A tryptophan on one of the target's helices sits in the middle of this site, with the binder's strands gathered around it. The target is a HEAT repeat domain-containing protein from Thermoflexus. All structures and binding outcomes here come from computation, not measurement.

Target sequence: MTEMKESSAEIAEYIRALGSPDPAKVQAARRALVARGAQVVEALWAARDHADGLLRWEITRTLVEIRDPQVADRLVQIMIDDPDPGIRWMAAEGLVGLGEASLRPLLEALIHHSDSPWLRQGAHHVLKALVTGPHGSSLRPVLQALESMEPVLQVPLAAQQALMSLGLLR

Starting minibinder, 63 residues: MELVSKEELAERYGEPVAEFNGAEIYRNPDDPDKYIFAIPDGDDFSIDVISEESYYRIIRANQ

This is the structural model for those sequences.
Amino acid sequence: MTEMKESSAEIAEYIRALGSPDPAKVQAARRALVARGAQVVEALWAARDHADGLLRWEITRTLVEIRDPQVADRLVQIMIDDPDPGIRWMAAEGLVGLGEASLRPLLEALIHHSDSPWLRQGAHHVLKALVTGPHGSSLRPVLQALESMEPVLQVPLAAQQALMSLGLLR
Amino acid sequence: MELVSKEELAERYGEPVAEFNGAEIYRNPDDPDKYIFAIPDGDDFSIDVISEESYYRIIRANQ
């Protein structure tokens, strides 16, 4: 109880420091959060709901640098929802770095949100990077649908077929 | 979201002033407080606008 409460207060302090105007304080806080790994992901995500653009940038960068598969669904959400194109692009690059862990959350989002141009743009980037890997034959039809004349209509079907082919359906 | 070729980016905006994970950033001739953020999209680029603050976050992150 006391140890967990003190750890939570320490994490909250580092997250507040991500919003500092002092770049050295931001860097130190980010490194401390990354060193803690997956255990800080929930706190970082919760802080995002009230964050301005500076803090949202640093939270996203911290999530990407943690490089834990746990963040993949959160990076997909950022790629869909963040109003800042730089933050959305950083999330897409983070999904590339997570590799196979990105596939289920990305493909599920494509099934349900194919009308999102931001999602289609980010997903195109991620899948183009991943299609050269071991799952390329399953992913190539999704990439082709994204590049088609009617991606809003074709991508959900292709994404569902890819999930089935990869054995990732729930 | 507008798609443009690399040739059209150069015609409109000149040379990029920064790069971020493969995206290119250009000065905005119509609004000096904003920058053009060009994201690779197939053989072309998708264009959006970012604030001066977002631009400075990008170049500081690259240091």

That tryptophan is target W89. Each design makes one swap in the binder and is compared with the parent, the best design so far, which stays in place unless a swap improves on it.

## Design 1: valine at 37

What does F37→V do in the binder's fourth strand? It is predicted to be very damaging. F37 lies against target P85, G86 and W89, whereas the valine variant cannot be placed reliably. Valine may be too short to fill this space.

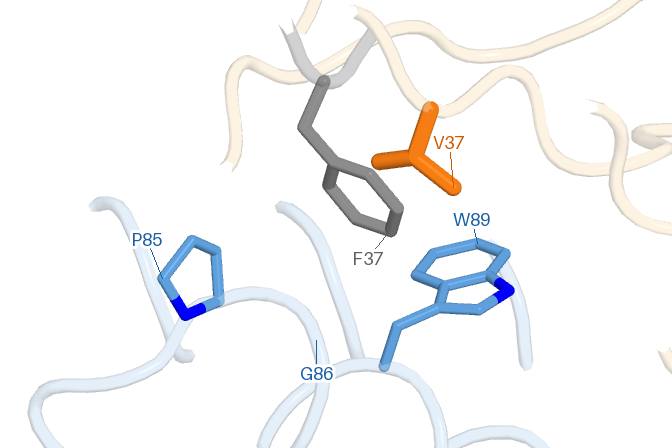
F37→V beside target P85, G86 and W89, with the old side chain gray, the new one orange and target residues blue. The close-ups each come from a single predicted structure, whose polar contacts are dashed; the text follows the consensus of the predictions, so the two can differ.

## Design 2: tyrosine at 40

How does P40→Y fare, further along that strand? The calculation strongly disfavors it. Proline rests on target W89, and with tyrosine no convincing complex emerges. A compact ring probably fits beside the tryptophan where a bulky one cannot.

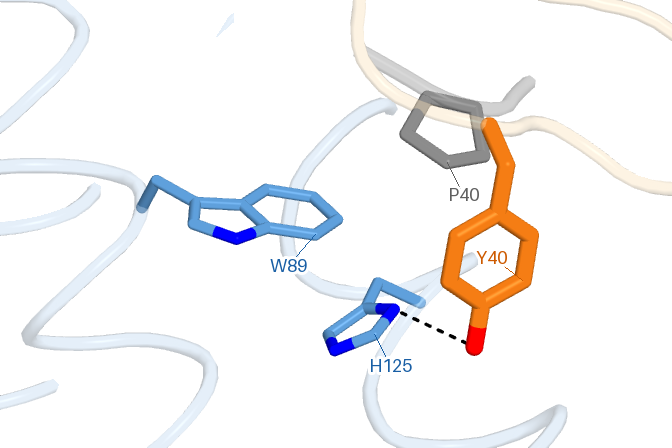
P40→Y with target W89 and H125.

## Design 3: serine at 23

What follows from A23→S in the third strand? The modelled interface deteriorates sharply. Alanine's methyl group touches target W89, while the serine variant has no dependable docking position. Burying a hydroxyl against the tryptophan may cost it hydrogen bonds to water.

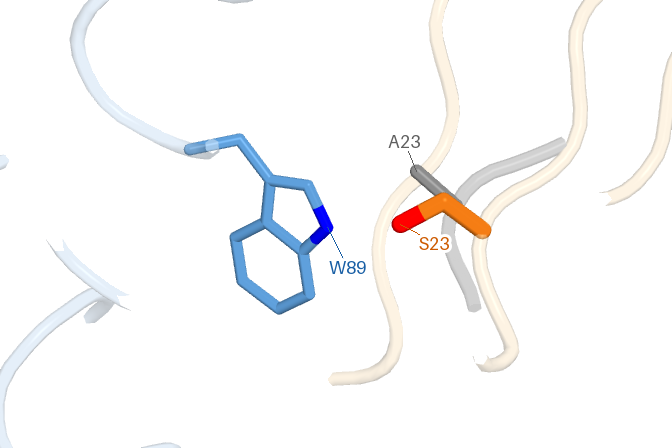
A23→S laid onto the parent's pose, next to target W89.

## Design 4: tyrosine at 1

Does M1→Y matter, at the tip of the chain? It is predicted to be harmful. Methionine reaches target P117, W118 and Q121, but tyrosine keeps only Q121. A flexible chain seems to follow this surface better than a rigid ring.

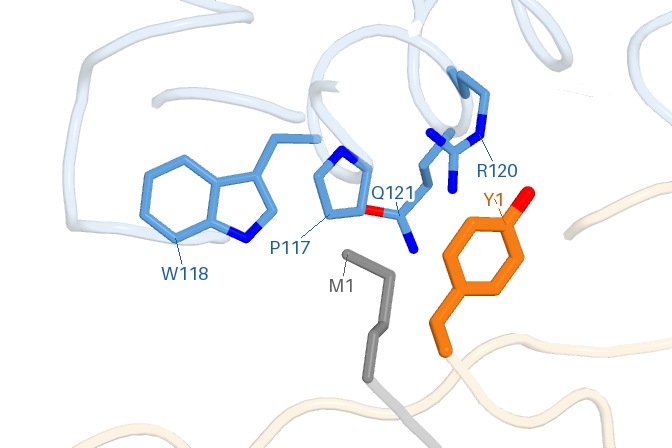
M1→Y among target P117, W118, R120 and Q121.

## Design 5: leucine at 57

What is the effect of R57→L in the binder's second helix? It is predicted to stabilize the complex, and this design becomes the parent. Both side chains lean on target L54 and W57. Leucine likely suits these hydrophobic partners because it covers them without bringing a charge along.

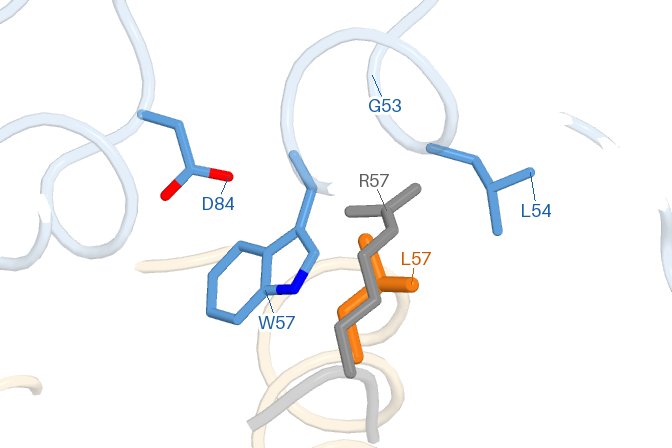
R57→L with target G53, L54, W57 and D84.

## Design 6: arginine at 21

How does the loop swap N21→R turn out? The calculation disfavors it. Arginine keeps the backbone hydrogen bond to target W89 and the contact with target E93, and adds a salt bridge to the latter. These contacts do not explain the loss, though exposed salt bridges often contribute little.

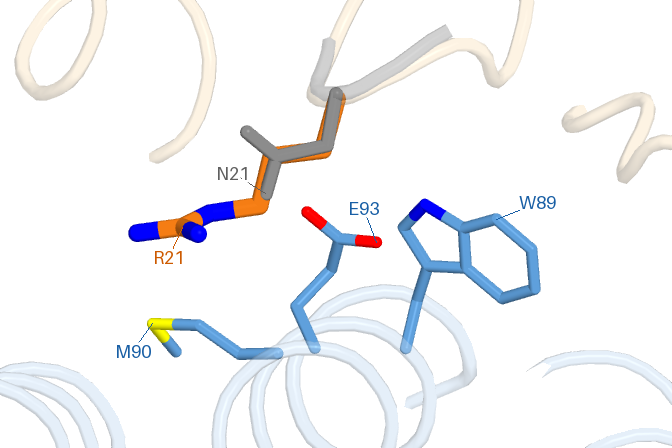
N21→R near target W89, M90 and E93.

## Design 7: leucine at 37

What happens with F37→L? It is predicted to destabilize the complex severely. The ring's packing on target P85, G86 and W89 gives way to an uncertain arrangement. Since leucine is also hydrophobic, shape appears to matter here.

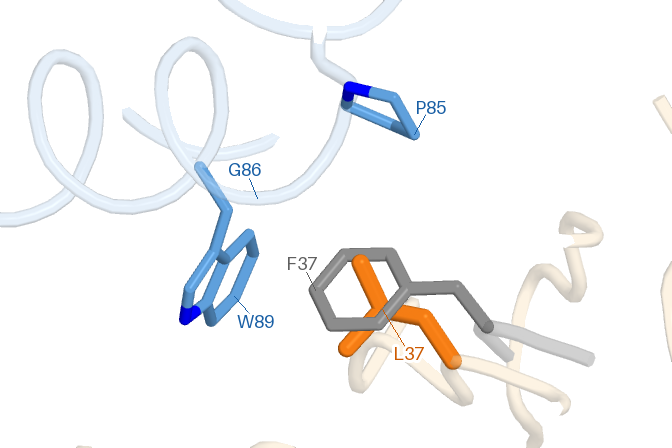
F37→L against target P85, G86 and W89.

## Design 8: valine at 57

Where does L57→V lead? To a large deterioration of the modelled interface. Valine still meets target L54 and W57; elsewhere, binder F20 gains packing on target W89 and binder M1 loses target Q121. The contacts hardly explain so large a drop, but valine's shorter reach and poorer fit in helices may contribute.

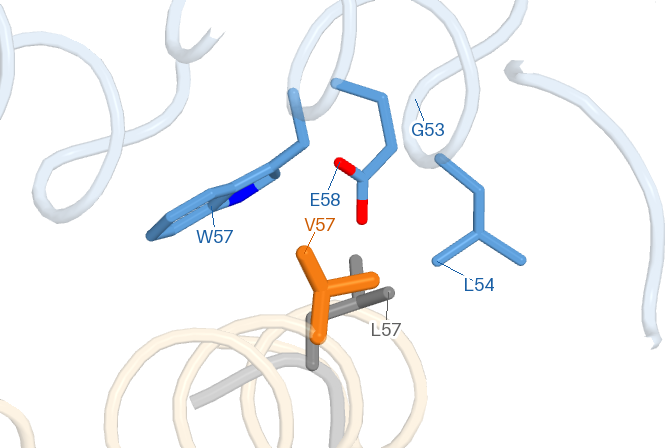
L57→V with target G53, L54, W57 and E58.

## Design 9: glutamate at 54

What comes of S54→E, in the same helix? It is predicted to be very harmful. Serine hydrogen-bonds to target D84, and the glutamate variant finds no trustworthy placement. Replacing a small donor with a longer acid probably turns attraction into repulsion.

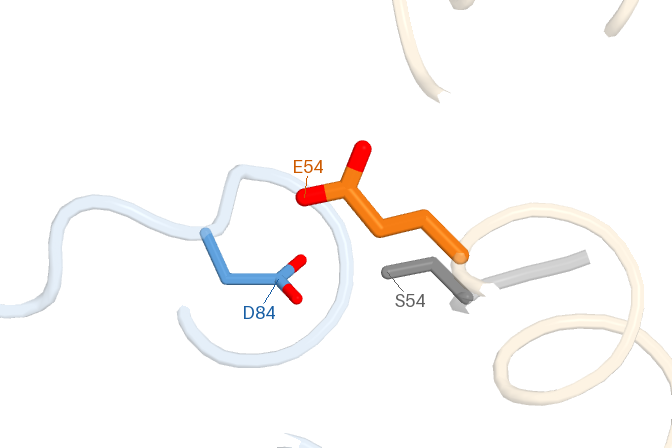
S54→E beside target D84.

## Design 10: glutamate at 60

How is the charge reversal R60→E received? It is heavily disfavored by the calculation. In the parent, arginine lies against target P23; with glutamate, the binder's position is unresolved. That contact alone explains little, though nearby target acids could repel the new charge.

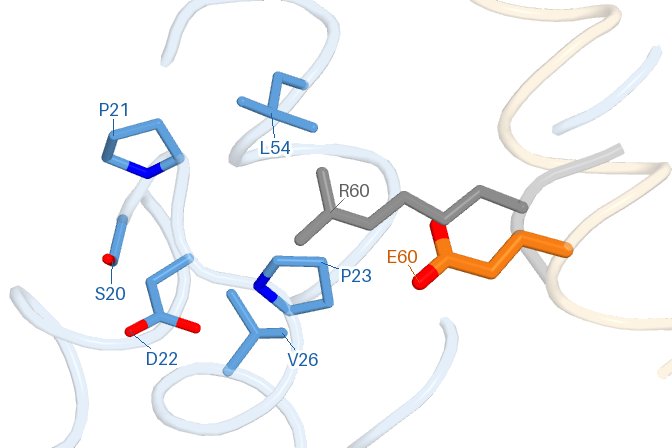
R60→E with target S20, P21, D22, P23, V26 and L54.

## Design 11: phenylalanine at 48

What does D48→F do in the fifth strand? A severe destabilization of the complex is predicted. Aspartate touches target P85 and forms a salt bridge with target R88, whereas phenylalanine yields no credible pose. The lost charge, the added bulk or both could be responsible.

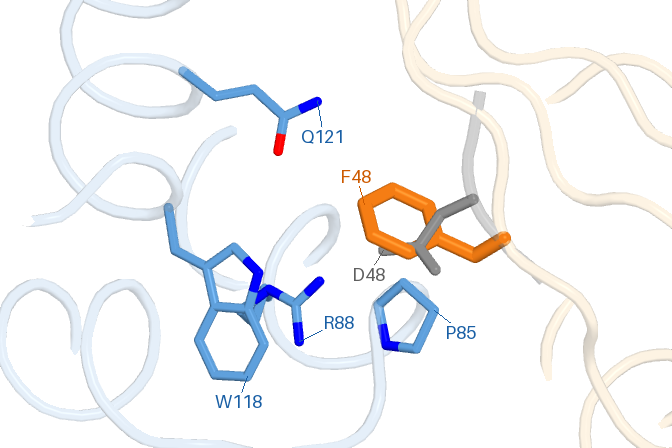
D48→F among target P85, R88, W118 and Q121.

## Design 12: glutamine at 37

How does the polar swap F37→Q compare with the parent? It is predicted to be highly damaging. Glutamine trades the packing on target P85, G86 and W89 for a hydrogen bond to the P85 backbone, and binder F20 loses its backbone hydrogen bond to W89. The new bond apparently cannot replace nonpolar coverage.

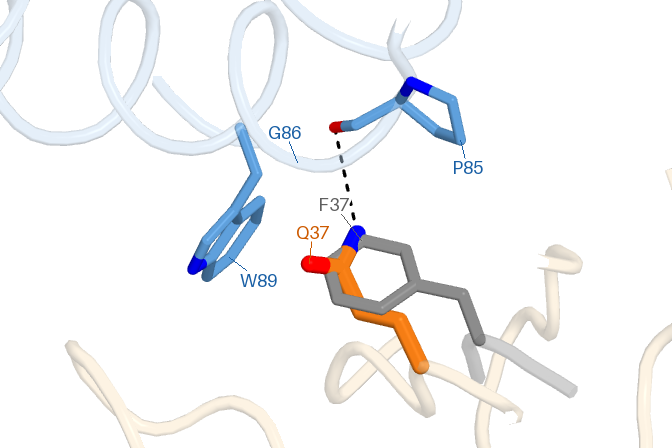
F37→Q with target P85, G86 and W89.

## Design 13: tyrosine at 50

What results from I50→Y in the fifth strand? The modelled interface deteriorates greatly. Isoleucine sits on target P85, but the tyrosine variant cannot be docked with confidence. The broad, stiff ring may crowd this spot.

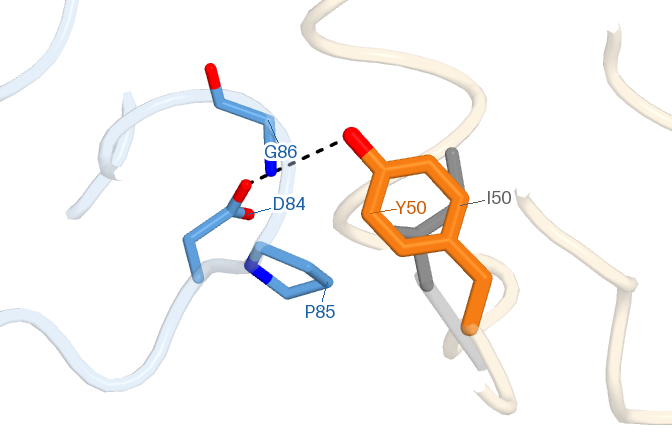
I50→Y near target D84, P85 and G86.

## Design 14: isoleucine at 37

And F37→I? It is predicted to be tolerated, about level with the parent, so F37 stays. Isoleucine keeps only target P85, giving up G86 and W89, which suggests that an aromatic ring is not essential. The contacts leave unexplained why it passes where leucine and valine do not.

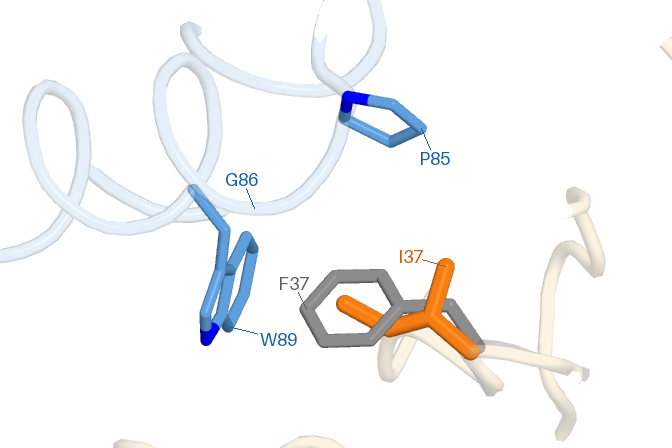
F37→I beside target P85, G86 and W89.

## Design 15: asparagine at 48

What does D48→N change? The calculation disfavors it by a wide margin. Asparagine still touches target P85 but loses the salt bridge to target R88. Because the two side chains are nearly the same size, charge is the likely cause, which also fits the phenylalanine result.

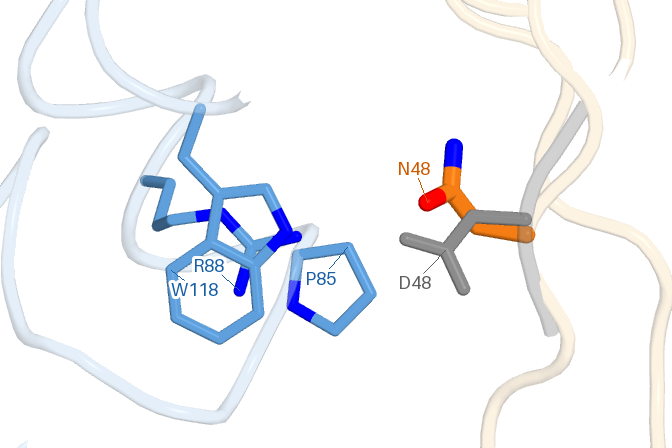
D48→N with target P85, R88 and W118.

## Design 16: leucine at 39

How does I39→L fare in the fourth strand? It is predicted to be very harmful. Isoleucine presses on target W89, while its isomer leaves the complex poorly defined. Branching close to the backbone may support both the strand and its fit against the tryptophan.

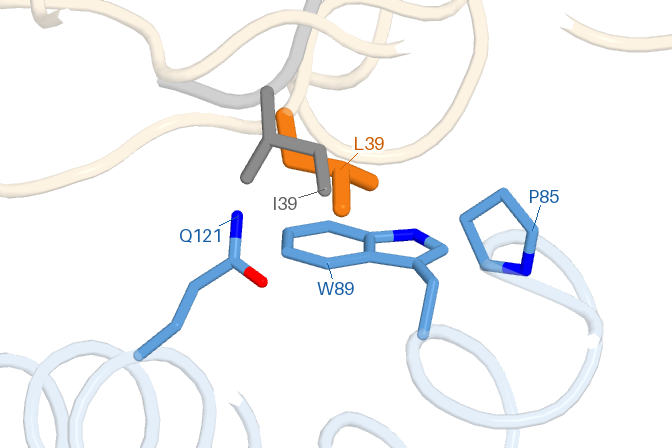
I39→L among target P85, W89 and Q121.

## Design 17: methionine at 50

What about I50→M? It is predicted to be helpful, and joins L57 in the new parent. Both residues contact target P85, so the contacts alone do not account for the gain. Unbranched methionine may settle around the proline more easily than isoleucine or tyrosine.

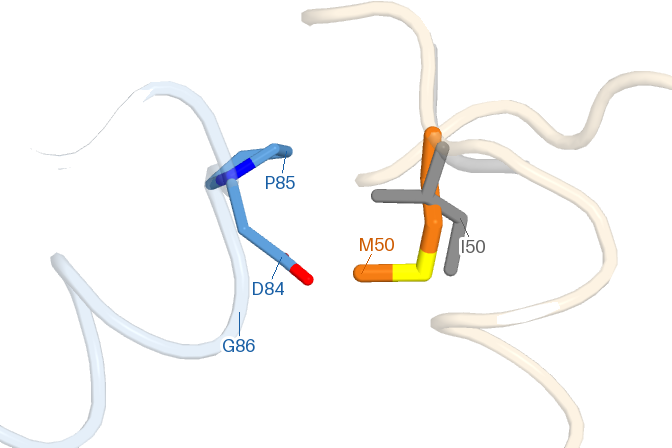
I50→M with target D84, P85 and G86.

## Design 18: tyrosine at 41

What does D41→Y do at the end of the fourth strand? The modelled interface improves greatly, and the swap is kept. Aspartate only grazes target H124, whereas tyrosine lies against target Q121, H124 and L146 and hydrogen-bonds to the L146 backbone. Binder G42 also gains a backbone hydrogen bond to H124, binder F20 gains packing on target W89, and binder M1 exchanges target W118 for R120. A large ring tipped with a hydroxyl seems to extend the interface onto a surface that was almost unused.

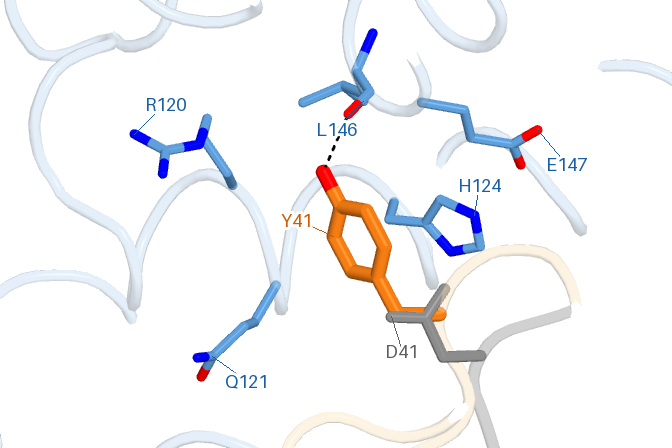
D41→Y with target R120, Q121, H124, L146 and E147.

## What this target wants

The best design carries R57→L + I50→M + D41→Y, and the calculation favors it strongly over the start.

Its sequence: MELVSKEELAERYGEPVAEFNGAEIYRNPDDPDKYIFAIPYGDDFSIDVMSEESYYLIIRANQ

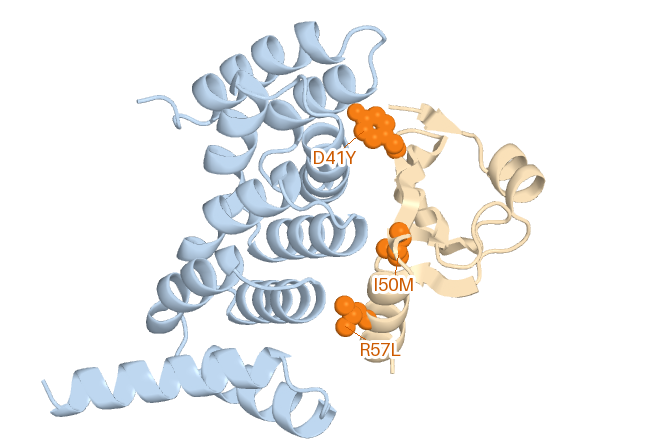
The whole final complex, with the target pale blue, the binder pale orange and side chains that differ from the start as orange spheres.

The predictions favor a closely fitted nonpolar surface around target P85, G86 and W89. Binder F20, A23, F37, I39, P40 and M50 supply it, with isoleucine an acceptable alternative at 37. On the flanks, they favor binder leucine 57 against target L54 and W57, tyrosine 41 against target Q121, H124 and L146, and a flexible methionine at position 1. They also favor keeping the binder's polar partners: acidic D48 for target R88, small S54 for target D84, and basic R60, which pairs with target E58 in the final model.

The calculations disfavor extra bulk or polarity against W89, a large ring at binder position 50, acids at 54 or 60, and loss of the charge at 48. Even conservative hydrophobic swaps at 37, 39 and 57 can be very damaging in the models, so side-chain shape needs as much care as chemistry.